The target was a carboxypeptidase regulatory-like domain-containing protein from Pirellulales.

Target sequence: MRFQIALQLALLAALTSLGCGGSGPTLAPVTGKVLLDGKPLATGQVLTQPTAGRGANGSIQSDGTFTLSSGREPGAMVGTHQVAVVAYEGSGSTSPEAPQGKLLVPQRYTSTENSGLTIEVSSGENTPTLELTSAK

Starting nanobody, numbered sequentially along the chain: QVQLQESGGGLVQAGGSLRLSCAASGTYIFYPYMGWYRQAPGKERELVAGINILGGTNYADSVKSRFTISRDNAKNTVYLQMNSLKPEDTAVYYCAASKGADRNPDYWGQGTQVTVSS

Co-folded model of the target and the binder:
């Protein structure tokens, strides 16, 4: 009885402590894949912008996979995101003097408002595939 | 709305250093290309440094090796570290951003004054 009451109060206090930050955004995990002309895009960044609130980004791995973060927090806001994909030849250089390389994707994909790409982020796990084409 | 806010300008003696910051207001908005431009009195606005979302950089020859551009995508902030400052670096410094990967700025900040005294 006494342990159950104390445990219930501790759980309620912990829940209220977690809620102290107010109505924060709901983030959900997003681990997706980028294809260019049906083949994995092996480098670059995925950028997302929801209708309102914090956007997300993720680096594209050599197998075409990416994982989104919103700032330093894993995941992306639940909702519809407009998406951009940016990839350059020689991307991954950290030299401040390195010249900007050639785009590896059509320029339209580099802007969230022009790409025509979206991700619908739901609560739970999200595994979208972004299908890019070199054709106009 | 896109707004860019510069900070970190001021008065410094020749040989000194300043660090400029540029942050997007309100919401994190990722720009594929961001840069710093400057305009001295009576001169045209010129590129100083640019950086893409992947960290690739470019510099004007006049500032190469003295200035370093960097970005923090988590804070949606771009920095310009300016070392070994000269009186000819005196100008208003503007942050700029592009909607896509091209280097033609779509958005401009208000500017921050940098004055280098001899």
């Amino acid at each position: 009885m006494r342990f159950q009451i104390a445990l219930q109060l501790a759980l309620l206090a912990a829940l209220t402590s977690l809620g102290c930050g107010g109505s924060g955004p709901t983030l959900a995990p997003v681990t997706g894949k980028v294809l260019l002309d049906g083949k994995p895009l092996a480098t670059g960044q995925v950028l997302t912008q929801p209708t309102a609130g914090r956007g997300a980004n993720g680096s594209i791995q050599s197998d075409g996979t990416f994982t989104l973060s919103s700032g330093r927090e894993p995941g992306a806001m639940v909702g519809t995101h407009q998406v951009a994909v940016v990839a350059y030849e020689g991307s991954g250089s950290t030299s401040p003097e390195a010249p900007q390389g050639k785009l590896l994707v059509p320029q339209r994909y580099t802007s969230t408002e022009n790409s025509g790409l979206t991700i619908e982020v739901s609560s739970g796990e999200n595994t979208p595939t972004l299908e890019l084409t070199s054709a106009k | 709305q896109v707004q860019l806010q510069e900070s970190g300008g001021g008065l410094v003696q020749a040989g000194g250093s300043l660090r400029l910051s540029c942050a997007a207001s309100g919401t994190y908005i990722f720009y594929p290309y961001m840069g710093w431009y400057r305009q001295a009195p009576g001169k045209e606005r010129e590129l100083v440094a640019g950086i893409n979302i992947l960290g690739g950089t470019n510099y004007a020859d006049s500032v190469k090796s003295r200035f370093t551009i960097s970005r923090d995508n988590a804070k949606n902030t771009v920095y310009l570290q300016m070392n070994s400052l000269k009186p000819e670096d005196t100008a208003v410094y503007y942050c700029a951003a592009s909607k896509g990967a091209d280097r033609n700025p779509d958005y401009w900040g208000q500017g921050t004054q940098v004055t280098v005294s001899s």

Every structure and effect described here was predicted by a model, and none was measured.

## Step 1: Y28W and Y59K

We began with two binder tyrosines. Y28W replaced one in CDR1 that lay against target Arg54, and Y59K replaced one in CDR2 that rested on target Pro96. The modelled interaction got stronger, and this design became the template, the basis for further mutations. Trp28 stayed against Arg54, while Lys59 traded the proline contact for a salt bridge with target Glu97. Either the charge pair or the broader ring may have helped.

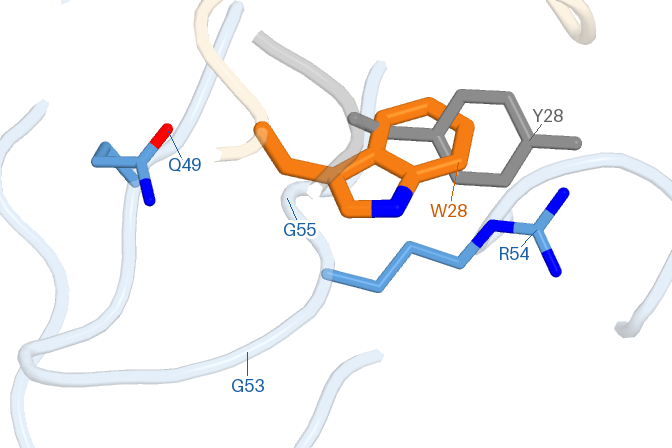
Y28W, with the old side chain gray, the new one orange, and target Gln49, Gly53, Arg54 and Gly55 blue. Here and below, any dashes link polar atoms that lie close in one sampled model; only those that persist from model to model count as bonds in the text.

## Step 2: W28E and Y33Q

Within CDR1, W28E removed the ring lying on target Arg54, and Y33Q replaced a tyrosine with no stable target contact. The pair was computed to be unfavorable. Glu28 found no lasting partner, despite a charge that could complement arginine, and Gln33 only grazed target Tyr88 and Gln100. Arg54 may be better served by a flat ring, though either mutation could be responsible.

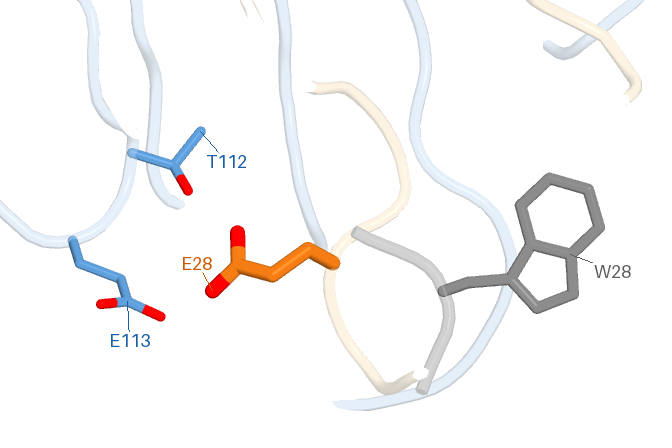
W28E near target Thr112 and Glu113, with the old binder laid onto the new pose.

## Step 3: F30G and K59R

Binder Phe30, in CDR1, covered target Leu47, Gly55, Ala56 and Asn57. F30G deleted its side chain, while K59R altered the salt-bridge partner of target Glu97. Together they were predicted to diminish binding sharply, and the binder could not be placed reliably. Since arginine keeps the positive charge, the missing ring was the likelier cause.

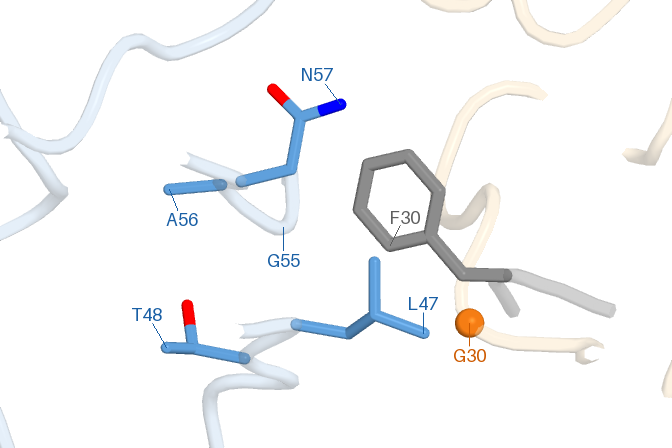
F30G with target Leu47, Thr48, Gly55, Ala56 and Asn57.

## Step 4: P32G and I53T

P32G in CDR1 and I53T in CDR2 changed two residues that met target Val86, with the isoleucine also reaching target Gln45 and Leu47. The modelled interaction got much weaker, leaving no dependable arrangement of the complex. Glycine loosens a loop and threonine adds polarity, and either could have disturbed this largely hydrophobic patch.

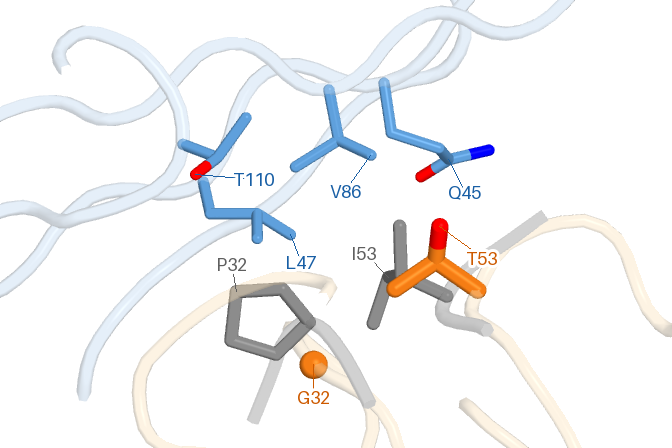
I53T and P32G with target Gln45, Leu47, Val86 and Thr110.

## Step 5: N52G

In CDR2, N52G removed a side chain that leaned on target Tyr88 and hydrogen-bonded to target Gln100. This was computed to be unfavorable. Gly52 held neither contact, and binder Leu54 slipped off target Ala87. The asparagine probably supplied both a polar link and some support for the loop.

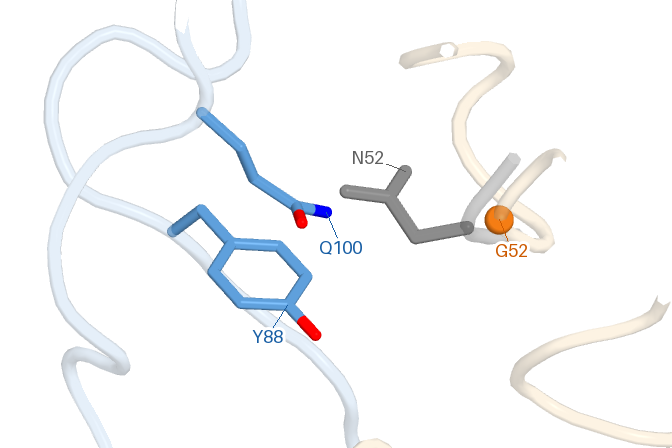
N52G with target Tyr88 and Gln100.

## Step 6: W28Y and L54A

W28Y restored tyrosine beside target Arg54, and L54A shortened a CDR2 leucine that spanned target Gly44, Gln45, Ala87, Tyr88 and Ser91. The combination was predicted to diminish binding. Tyr28 still met Arg54, but Ala54 merely brushed Tyr88 and Ser91. Losing the leucine's broad coverage was a plausible cause, although the smaller ring may have contributed.

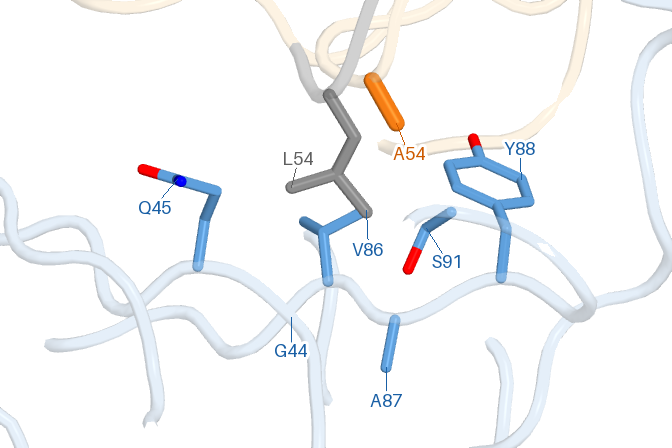
L54A with target Gly44, Gln45, Val86, Ala87, Tyr88 and Ser91.

## Step 7: G55S

G55S added a small polar side chain to a CDR2 glycine that skimmed target Pro96. The effect was computed to be about neutral, so the template stayed. Ser55 made no persistent target contact. Elsewhere, binder Trp28 gained a backbone hydrogen bond with target Gly55, while binder Lys75 approached the similarly charged target Arg72, changes that may have offset each other.

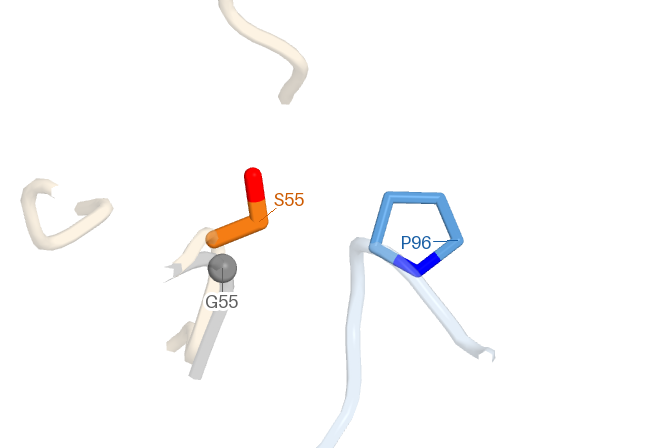
G55S beside target Pro96.

## Step 8: P32Y and I53D

P32Y put a large ring in place of the proline on target Val86. I53D put an acid in place of the isoleucine on target Gln45, Leu47 and Val86. This was computed to be highly unfavorable, and no trustworthy binding geometry emerged. Burying a charge against leucine and valine is usually costly, and the tyrosine may also have crowded the site.

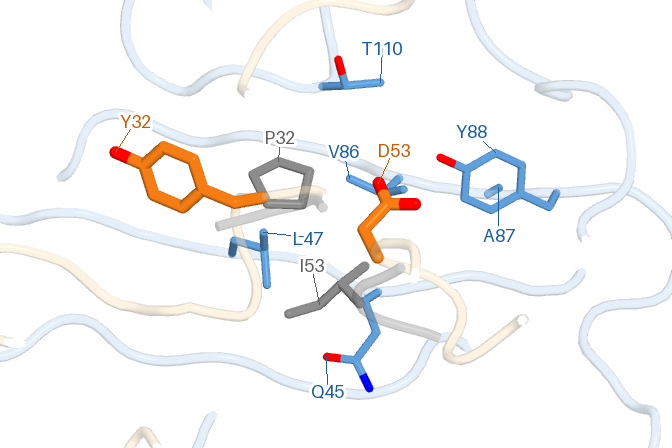
I53D and P32Y laid onto the earlier design's pose, near target Gln45, Leu47, Val86 and Tyr88.

## Step 9: Y31F and D102G

Y31F took the hydroxyl from a CDR1 residue with no regular target contact. D102G removed a CDR3 aspartate that hydrogen-bonded to Gln107, in a target helix. The modelled interaction got much stronger, and both mutations entered the template.

Phe31 still had no steady partner, and Gly102 only grazed Gln107. In the binder framework, Thr68 now met target Glu97, while CDR2 lost some packing. These contacts did not explain so large a gain. Perhaps glycine let CDR3 settle with less strain.

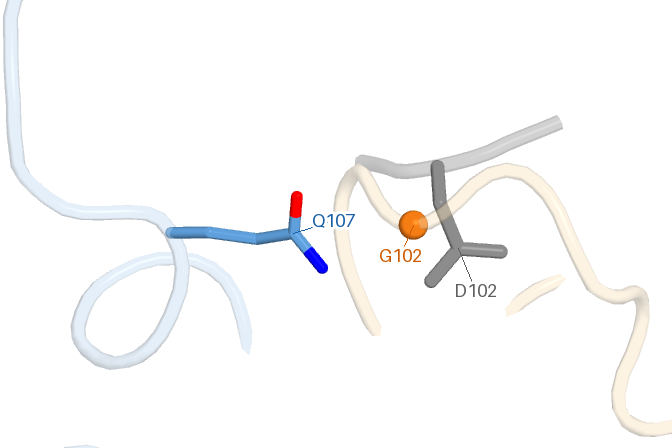
D102G beside target Gln107.

## Step 10: L54M and G56L

Back in CDR2, L54M replaced the leucine on target Gly44, Gln45, Ala87 and Ser91, and G56L enlarged a glycine lightly touching target Ala98, Pro99 and Gln100. The pair was predicted to diminish binding. Met54 lay on Gly44, Ala87 and Tyr88, and Leu56 reached Gln100. However, hydrogen bonds disappeared between binder Asn52 and Gln100, and between binder Thr57 and the target Glu97 backbone. The new packing apparently did not repay those losses.

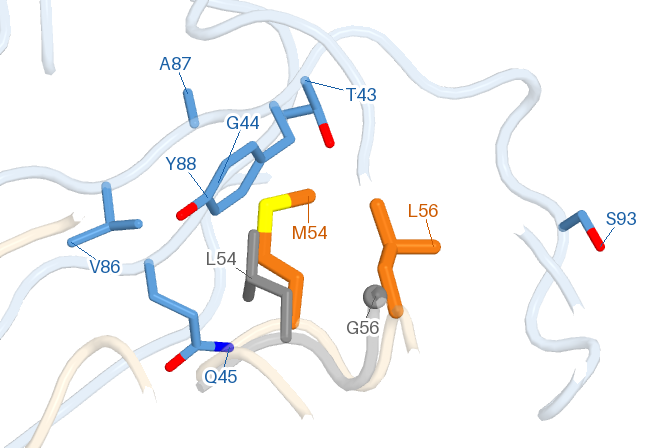
L54M and G56L with target residues including Gly44, Gln45, Ala87 and Tyr88.

## Step 11: Y33K and N52H

Y33K placed a charge at a CDR1 position that just reached target Gln100. N52H replaced the asparagine that sat against target Tyr88 and Gln100 and hydrogen-bonded to the latter. The modelled interaction got far weaker, and the binder's placement became uncertain. Histidine may have been too bulky for the asparagine's niche, but the lysine's effect could not be separated.

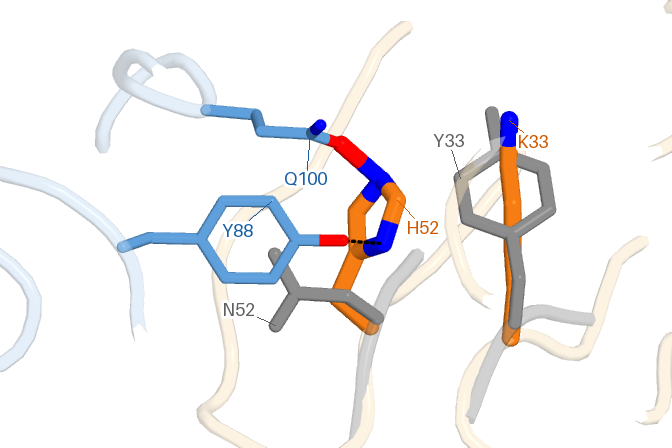
N52H and Y33K with target Tyr88 and Gln100.

## Step 12: W28Y and F30N

W28Y changed the tryptophan that lay on target Arg54 and made a backbone hydrogen bond to target Gln49. F30N replaced the ring covering target Leu47 and Gly55 through Asn57. The result was computed to be strongly unfavorable. Tyr28 now rested on Gln49, and Asn30 offered only a hydrogen bond to the target Ala56 backbone. As in step 3, this suggested a need for broad nonpolar contact at position 30, though neither step changed it alone.

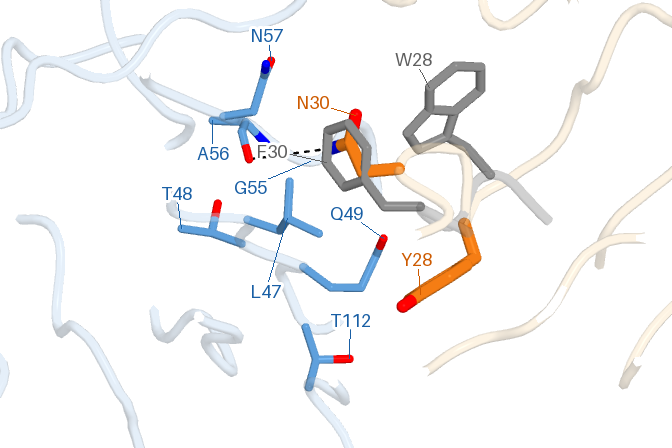
F30N and W28Y with target residues including Leu47, Gln49, Ala56 and Asn57.

## Step 13: A101V

In CDR3, Ala101 nestled against target Leu103 and Thr110, with its backbone hydrogen-bonded to Thr110. A101V enlarged it and was predicted to boost binding, so valine joined the template. Val101 kept those contacts, and the backbones of binder Val101 and Gly102 both gained hydrogen bonds to target Gln107. The branched side chain probably filled the space better and steadied the loop against the helix.

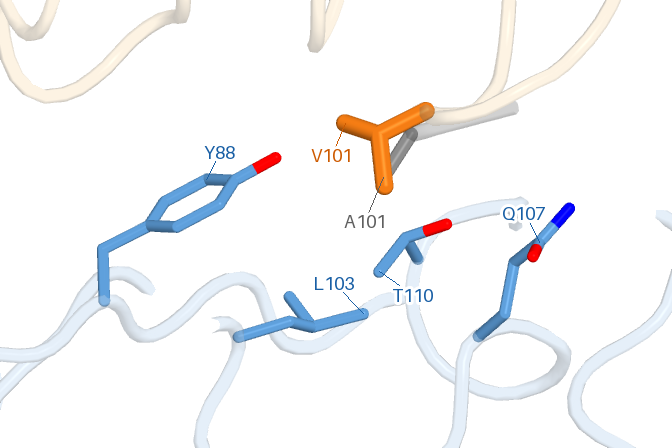
A101V with target Tyr88, Leu103, Gln107 and Thr110.

## Step 14: G102D

G102D returned aspartate to the CDR3 position whose backbone now bonded to target Gln107. The modelled interaction got much weaker. Asp102 hardly reached Gln107, the binder shifted, and its Thr57 lost hydrogen bonds to target Ala98 and Gln100. This single reversal suggested that the glycine mattered in step 9, while leaving the role of Phe31 open.

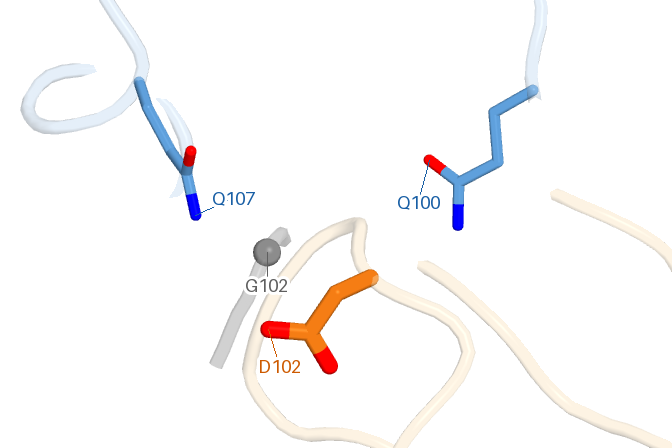
G102D with target Gln100 and Gln107.

## Step 15: G102S

G102S put a small, uncharged residue in place of the same glycine bonded to target Gln107. It was predicted to diminish binding greatly. Ser102 made only glancing contact, and binder Val101 lost its backbone bond to Gln107 despite gaining some packing. Charge alone therefore seemed unlikely to explain the aspartate result. This turn may need glycine's backbone freedom, or lack room for a side chain.

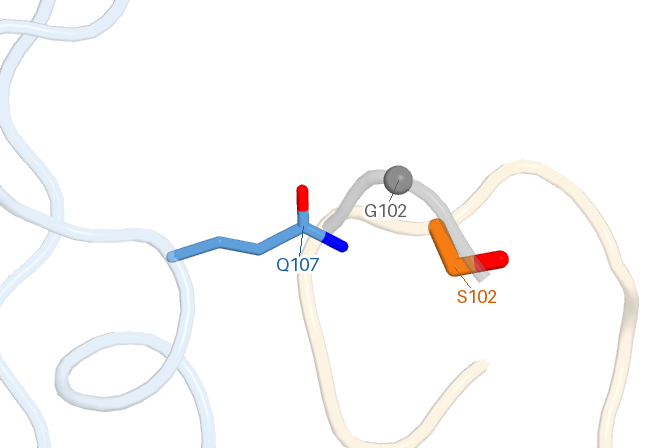
G102S beside target Gln107.

## Step 16: I53V

I53V trimmed one carbon from the CDR2 isoleucine on target Leu47 and Val86. The mutation was computed to be unfavorable. Val53 kept both partners and added target Gln45, so the contacts alone did not explain the loss. The shorter side chain may have filled the space less snugly.

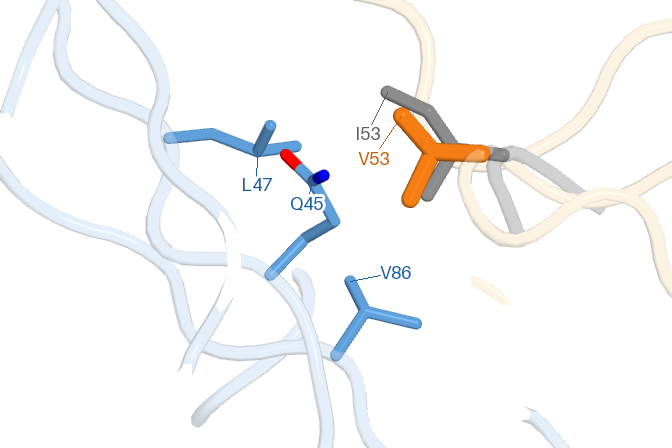
I53V with target Gln45, Leu47 and Val86.

## Step 17: I53L

I53L kept the size of that side chain on target Leu47 and Val86 but moved its branch point. The modelled interaction got far weaker, with no reliable position for the binder. Valine, which branches next to the backbone as isoleucine does, had cost less. Shape thus appeared to matter here beyond hydrophobicity.

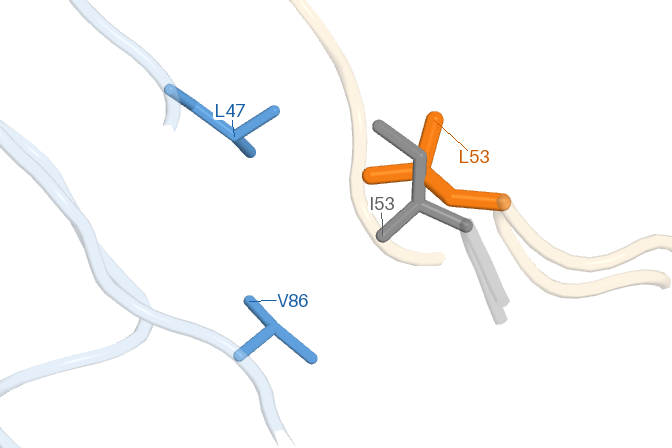
I53L with target Leu47 and Val86.

## Step 18: G55L and G100A

G55L replaced a CDR2 glycine that skimmed target Pro96 and Ala98, and G100A replaced a CDR3 glycine that brushed target Thr110 and Ser111. The pair was computed to be very unfavorable. Leu55 found no stable partner and Ala100 added no contact. Binder Thr57 also lost hydrogen bonds to the target backbone at Ala98 and Gln100, and binder Leu54 left target Tyr88. Either new side chain may have distorted its loop.

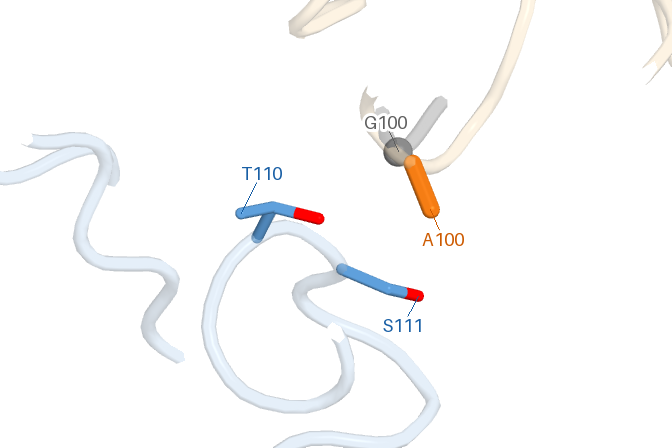
G100A with target Thr110 and Ser111.

## The resulting design

The best design overall was the template from step 13, carrying Y28W, Y31F, Y59K, A101V and D102G. Its modelled interaction was much stronger than that of the starting nanobody, and its interface was predicted with confidence.

Final sequence: QVQLQESGGGLVQAGGSLRLSCAASGTWIFFPYMGWYRQAPGKERELVAGINILGGTNKADSVKSRFTISRDNAKNTVYLQMNSLKPEDTAVYYCAASKGVGRNPDYWGQGTQVTVSS

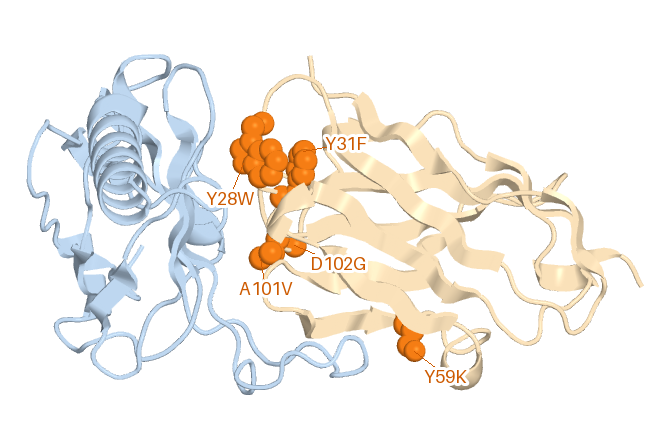
The whole final complex, with the target pale blue, the binder pale orange, and side chains that differ from the start as orange spheres.

## What the predictions favored

In CDR1, the predictions favored an aromatic ring at position 28 against target Arg54, phenylalanine at 30 over target Leu47 and Gly55 through Asn57, and proline at 32 on target Val86. All of that evidence came from paired mutations.

In CDR2, they favored asparagine at 52 for target Tyr88 and Gln100, and specifically isoleucine at 53 for target Leu47 and Val86. Binder Leu54 added broad packing, Thr57 bonded to the target backbone at Ala98 and Gln100, and Lys59 paired with target Glu97, although these were never tested alone.

In CDR3, they favored valine at 101 against target Leu103 and Thr110, followed by glycine at 102, with both backbones bonded to target Gln107. Binder Lys99, never varied, formed a salt bridge with target Glu113.

The predictions argued against small or polar replacements for the binder's hydrophobic contacts, a different branch point at 53, and a side chain at 102. They also suggested caution about adding bulk at binder glycines 55, 56 and 100, since designs that did so lost hydrogen bonds, although serine at 55 was tolerated.